The target is a MIP18 family-like domain-containing protein from the Bacteroidota/Chlorobiota group.

Target sequence: MERDFLRDGREADDLSELEDGMVQVMRTIYDPEIPVPIWDLGLIYGWTIEDAPEADGKDVTVKMTLTAPNCPAAETLPAEVEQGVNALEGVAHAKIDLVFVPSYSMEMLSDEARLTLGFM

Starting binder: SRRERAERKERIRALAREFADENRDAIYRDDYGEAAYERARELFPGDPIARFLFRQWAEEFAEEFRRQ

All structures and outcomes here are computed predictions, not measurements.

The first design puts lysine in place of the binder's Tyr37 (helix 2) and valine in place of Gln56 (helix 3). The modelled interaction gets weaker, so the starting binder remains the reference. There, Tyr37 hydrogen-bonds to target Glu33 and rests against Pro72, while Gln56 lies against target Tyr104 and Met106. The variant cannot be placed reliably. Either substitution could be responsible.

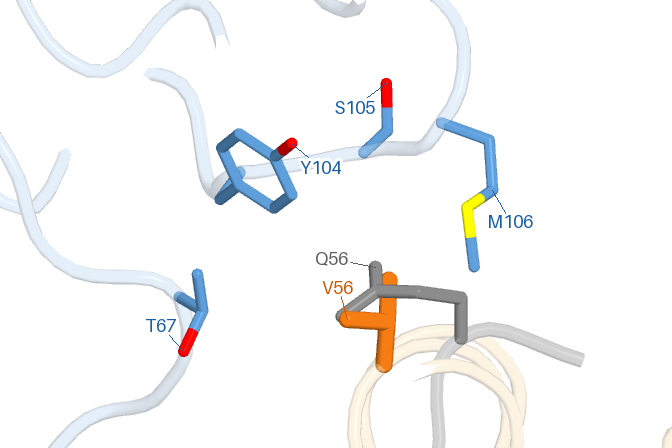
Valine in place of Gln56, with the old side chain gray, the new one orange and target Thr67, Tyr104, Ser105 and Met106 blue. The close-ups each come from a single predicted structure, whose polar contacts are dashed; only those that persist from model to model count as bonds in the text.

Valine in place of Ile49 and glutamine in place of Arg55, both in helix 3, are predicted to be tolerated. Val49 keeps isoleucine's contacts with target Pro35 and Leu117, suggesting that a smaller branched side chain suffices. Arg55 had only marginal contacts to lose. Binder Pro48 now meets target Glu33 as Tyr37 lets go of it. The reference stands.

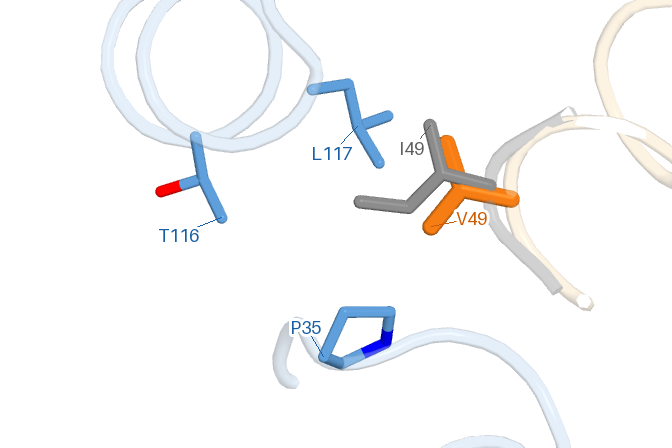
Valine in place of Ile49, with target Pro35, Thr116 and Leu117.

Methionine in place of Ile49 is expected to reduce affinity and is dropped. Where isoleucine sits against target Pro35 and Leu117, methionine yields no dependable binding geometry. Both are hydrophobic, so this site probably cares about shape, preferring a compact side chain to a long, flexible one.

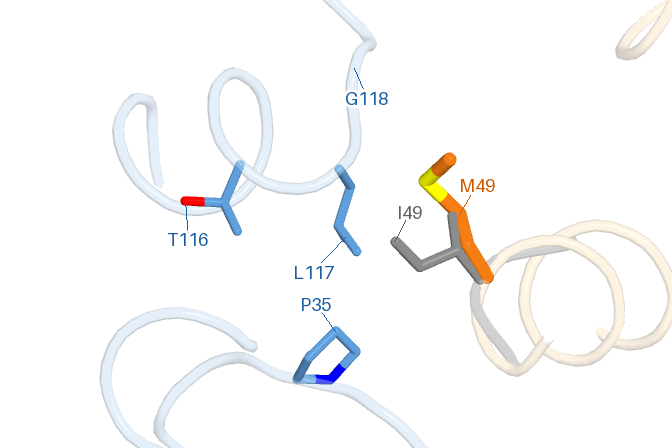
Methionine in place of Ile49, with target Pro35, Leu117 and Gly118.

With asparagine in place of Lys9 in helix 1, the modelled interaction gets stronger. Lysine hydrogen-bonds to the backbone of target Gly118; asparagine bonds to the backbones of both Leu117 and Gly118. A short amide, able to donate and accept hydrogen bonds, may suit this exposed main chain. Binder Trp57 also gains contact with target Phe119, while Tyr37 loses its packing against target Glu33. This design becomes the reference.

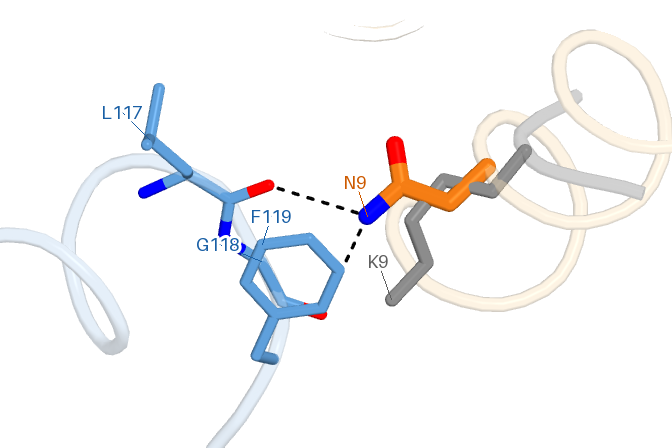
Asparagine in place of Lys9, with target Leu117, Gly118 and Phe119.

Aspartate in place of Glu60 in helix 3 is predicted to be damaging, and glutamate stays. Both acids only graze target Met106, so the local contacts explain little. Elsewhere, binder Tyr37 loses its hydrogen bond to target Glu33 and Phe52 leaves target Leu117, perhaps reflecting a shifted fit.

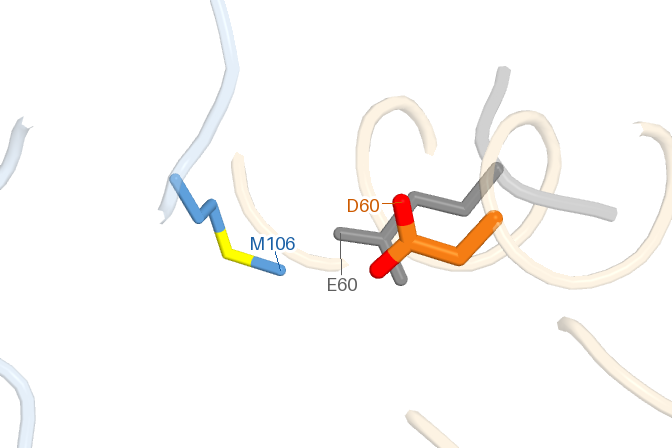
Aspartate in place of Glu60, with target Met106.

Arginine in place of Pro48 and asparagine in place of Phe52, both in helix 3, are expected to reduce affinity sharply and are discarded. Pro48 only brushes target Glu33, but Phe52 nestles among target Ile34, Thr67, Tyr104 and Leu117. No credible complex emerges for the variant. Losing the ring from this largely nonpolar pocket is a likely cause, though arginine may contribute.

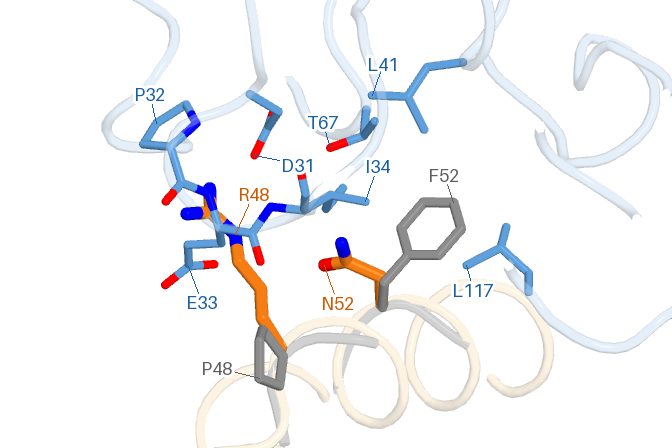
Asparagine in place of Phe52 and arginine in place of Pro48, overlaid on the reference pose, with target Glu33, Ile34, Thr67 and Leu117.

Methionine in place of Arg2 (helix 1) and phenylalanine in place of Leu53 (helix 3) leave predicted affinity about the same. Position 2 makes no lasting target contact either way. Leu53 touches target Phe119, whereas the larger ring also reaches Met106 and Leu117, and binder Phe52 adds target Leu41 and Leu109. Broader contact brings no clear benefit here, and the reference holds.

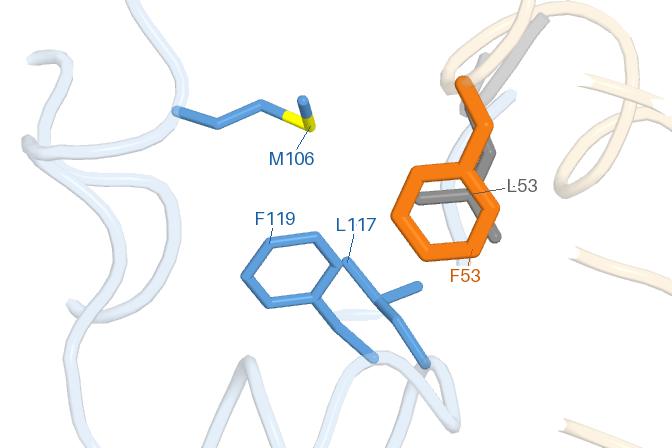
Phenylalanine in place of Leu53, with target Met106, Leu117 and Phe119.

A design with glutamate in place of Tyr37 and glutamine in place of Pro48 is predicted to be tolerated. Position 37 trades a hydrogen bond to target Glu33 for a like charge beside it. Gln48 engages Glu33 more closely than proline did and hydrogen-bonds to the target backbone at Pro32 and Glu33. The effects may cancel; neither substitution is kept.

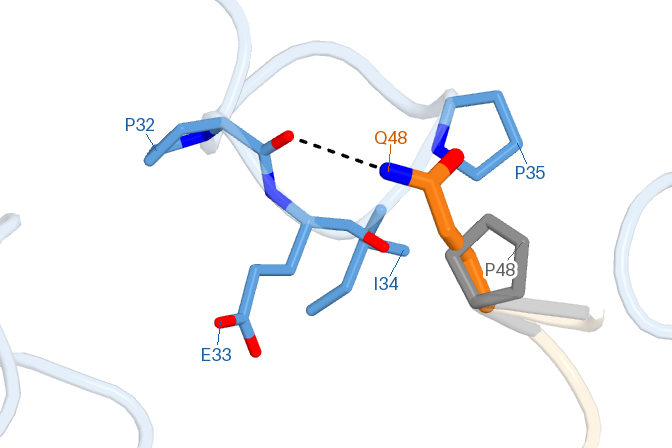
Glutamine in place of Pro48, with target Pro32, Glu33, Ile34 and Pro35.

With serine in place of Phe52 and tryptophan in place of Arg55, the modelled interaction gets much weaker. The variant has no trustworthy bound arrangement and is set aside. Again a small polar residue replaces the ring that contacts target Ile34, Thr67, Tyr104 and Leu117. That points to Phe52, although tryptophan could also crowd the edge where Arg55 skims target Glu33, Thr67 and Ala68.

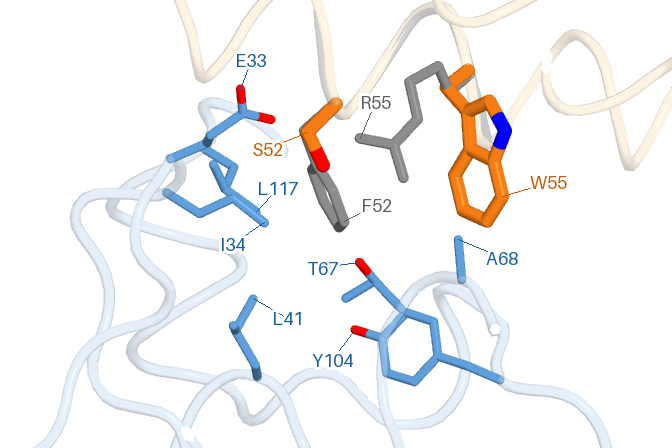
Serine in place of Phe52 and tryptophan in place of Arg55, overlaid on the reference pose, with target Ile34, Thr67, Ala68 and Tyr104.

Tyrosine in place of Arg5 (helix 1) and glycine in place of Pro48 make little predicted difference and are not retained. Tyr5 lies against target Gly118 as arginine did, and Gly48, like proline, stays at the fringe near target Glu33. Largely unchanged contacts fit the result.

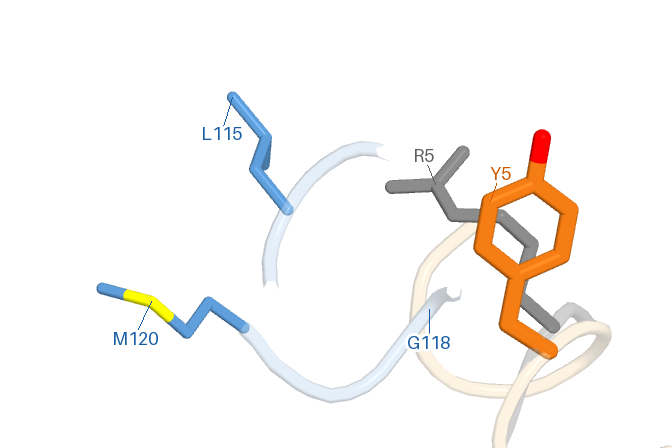
Tyrosine in place of Arg5, with target Leu115, Gly118 and Met120.

Phenylalanine in place of Glu60 is expected to reduce affinity, so the reference stays. Glutamate's faint contact with target Met106 disappears, and binder Trp57 loses target Phe119. The ring finds no stable partner, suggesting that hydrophobic bulk is unhelpful here.

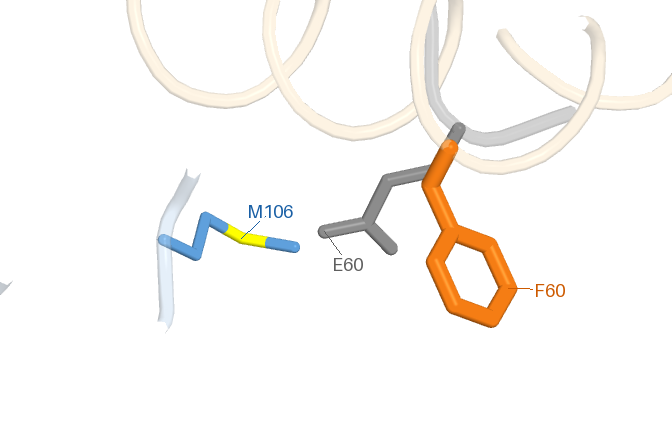
Phenylalanine in place of Glu60, with target Met106.

Aspartate in place of the binder's Gly33 in helix 2 is predicted to be neutral and is not adopted. Neither residue contacts the target consistently, which may be why the added charge matters little.

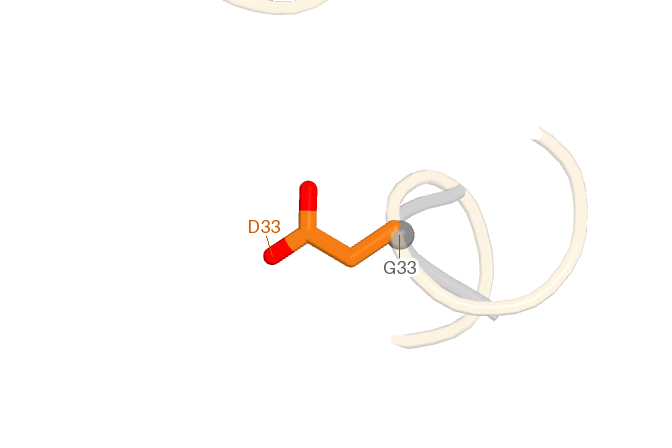
Aspartate in place of Gly33, with no target residue near enough to draw.

Leucine in place of Tyr37 together with methionine in place of Glu60 is predicted to be damaging. The hydrogen bond to target Glu33 and the light touch on Met106 both go, and neither new side chain settles against the target. The result fits the earlier losses at position 60 but does not separate the substitutions. Both are dropped.

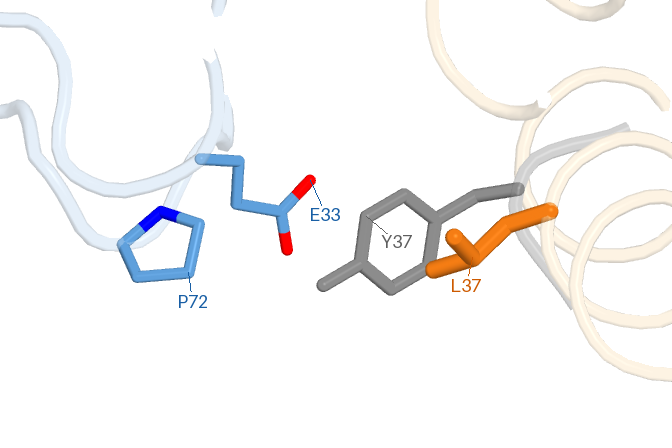
Leucine in place of Tyr37, with target Glu33 and Pro72.

Phenylalanine in place of Leu53 and valine in place of Gln56 are expected to enhance affinity, giving a new reference. Phe53 again extends from target Phe119 to Met106 and Leu117. Val56 keeps glutamine's contacts with target Tyr104 and Met106 and adds Ser105. Binder Phe52 gains target Leu41 and Leu109, and Glu60 meets target Ser105. Since Phe53 brought no clear gain alongside Met2, the benefit may come from compact, nonpolar valine fitting this surface, alone or in concert with the ring.

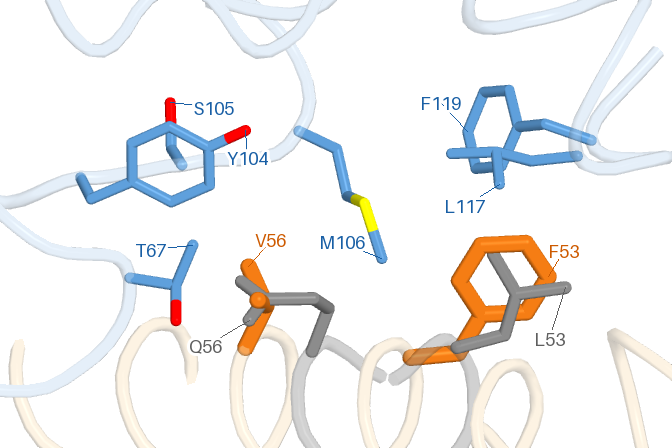
Valine in place of Gln56 and phenylalanine in place of Leu53, with target Tyr104, Ser105, Met106, Leu117 and Phe119.

Aspartate in place of Gly33, now with valine in place of Trp57 (helix 3), is predicted to be advantageous, and both enter the reference. Unlike glycine, Asp33 touches target Pro69. Trp57 lay against target Met106 and Phe119, whereas valine scarcely reaches Met106. Binder Asn9 and Ile49 gain target Phe119 and Phe52 gains Met106, while Phe52 and Phe53 lose target Leu117. Removing the bulky indole may let the surfaces resettle, but the new Asp33 contact could share the credit.

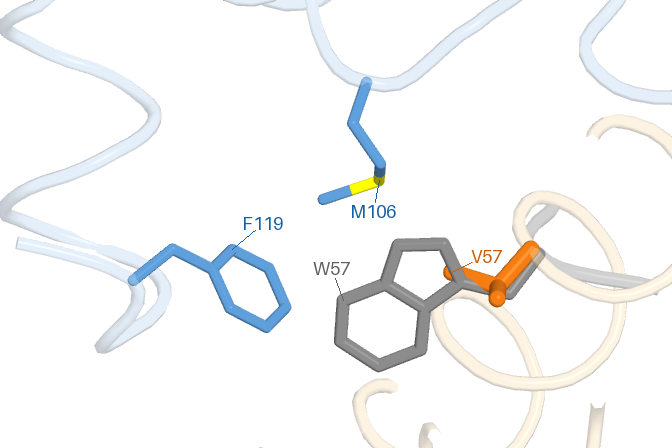
Valine in place of Trp57, with target Met106 and Phe119.

Phenylalanine in place of Arg5 and tyrosine in place of Ile49 are predicted to be severely damaging and are rejected. In the reference, Arg5 touches target Gly118, and Ile49 fits among target Pro35, Leu117 and Phe119. The variant's placement is uncertain. Since position 5 accepted tyrosine and position 49 fared poorly with methionine, crowding by Tyr49 is the likelier cause.

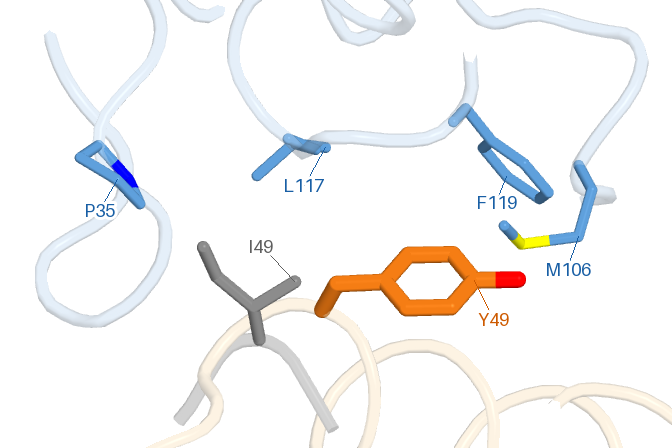
Tyrosine in place of Ile49, with target Pro35, Met106, Leu117 and Phe119.

With glycine in place of Asp25 (helix 1) and valine in place of Ala36 (helix 2), the modelled interaction is essentially unchanged. Neither position holds a target contact before or after. Binder Glu63 stops packing against target Ser103, at no evident cost. The reference stands.

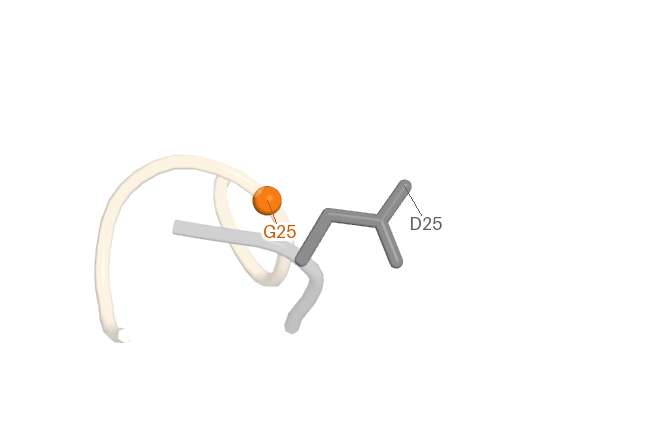
Glycine in place of Asp25, with no target residue near enough to draw.

Phenylalanine in place of Asn9 and proline in place of Tyr37 are predicted to be tolerated, without displacing the reference. Phe9 keeps contact with target Phe119 but gives up the hydrogen bond to Gly118, which binder Arg5 also leaves. Pro37 loses only a glancing contact with target Pro72. New hydrogen bonds, from the binder's Asp33 backbone to target Asn70 and from Arg55 to target Thr67, may compensate.

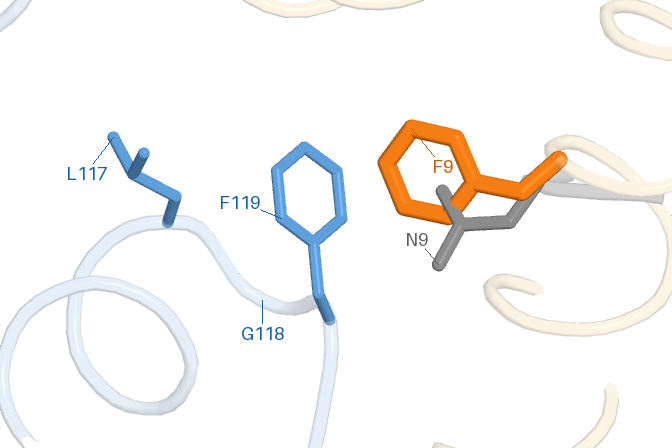
Phenylalanine in place of Asn9, with target Leu117, Gly118 and Phe119.

The best design overall carries Asn9, Asp33, Phe53, Val56 and Val57. Its modelled interaction is far stronger than the starting binder's, and its interface is predicted with confidence.

Final binder: SRRERAERNERIRALAREFADENRDAIYRDDYDEAAYERARELFPGDPIARFFFRVVAEEFAEEFRRQ

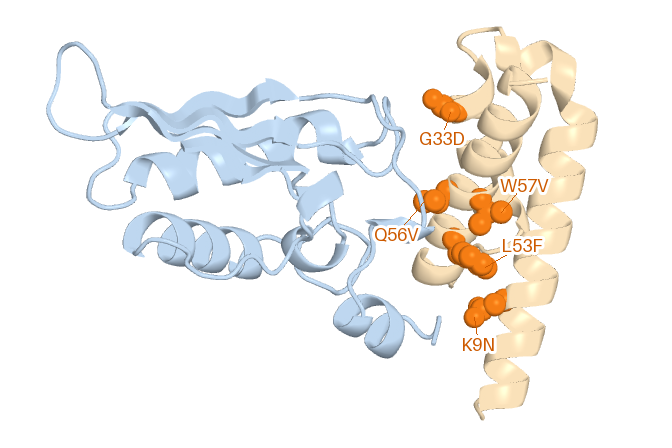
The final complex, with the target pale blue, the binder pale orange and side chains that differ from the start as orange spheres.

Against this target, the predictions favor a nonpolar face on binder helix 3. Its center is aromatic Phe52, set among target Ile34, Leu41, Thr67, Tyr104, Met106, Leu109 and Phe119. Position 49 suits a compact branched residue, isoleucine or valine, against target Pro35 and Leu117. Phe53 paired with Val56 covers target Tyr104 through Met106 and Phe119, and valine is preferred to tryptophan at 57 when accompanied by Asp33.

Around that face, the predictions favor polar contacts. Asn9 bonds to the backbone of target Gly118 and outperforms lysine, although phenylalanine is tolerated there alongside Pro37. Glutamate is the preferred residue tried at 60 and ends up bonded to the backbone of target Met106. Binder Arg51 forms a salt bridge with target Glu33, and Glu63 hydrogen-bonds to target Ser103, though neither binder position was varied. The changes to avoid, judged partly from paired substitutions, are small polar residues at 52, long or bulky ones at 49, and shorter or hydrophobic replacements for Glu60.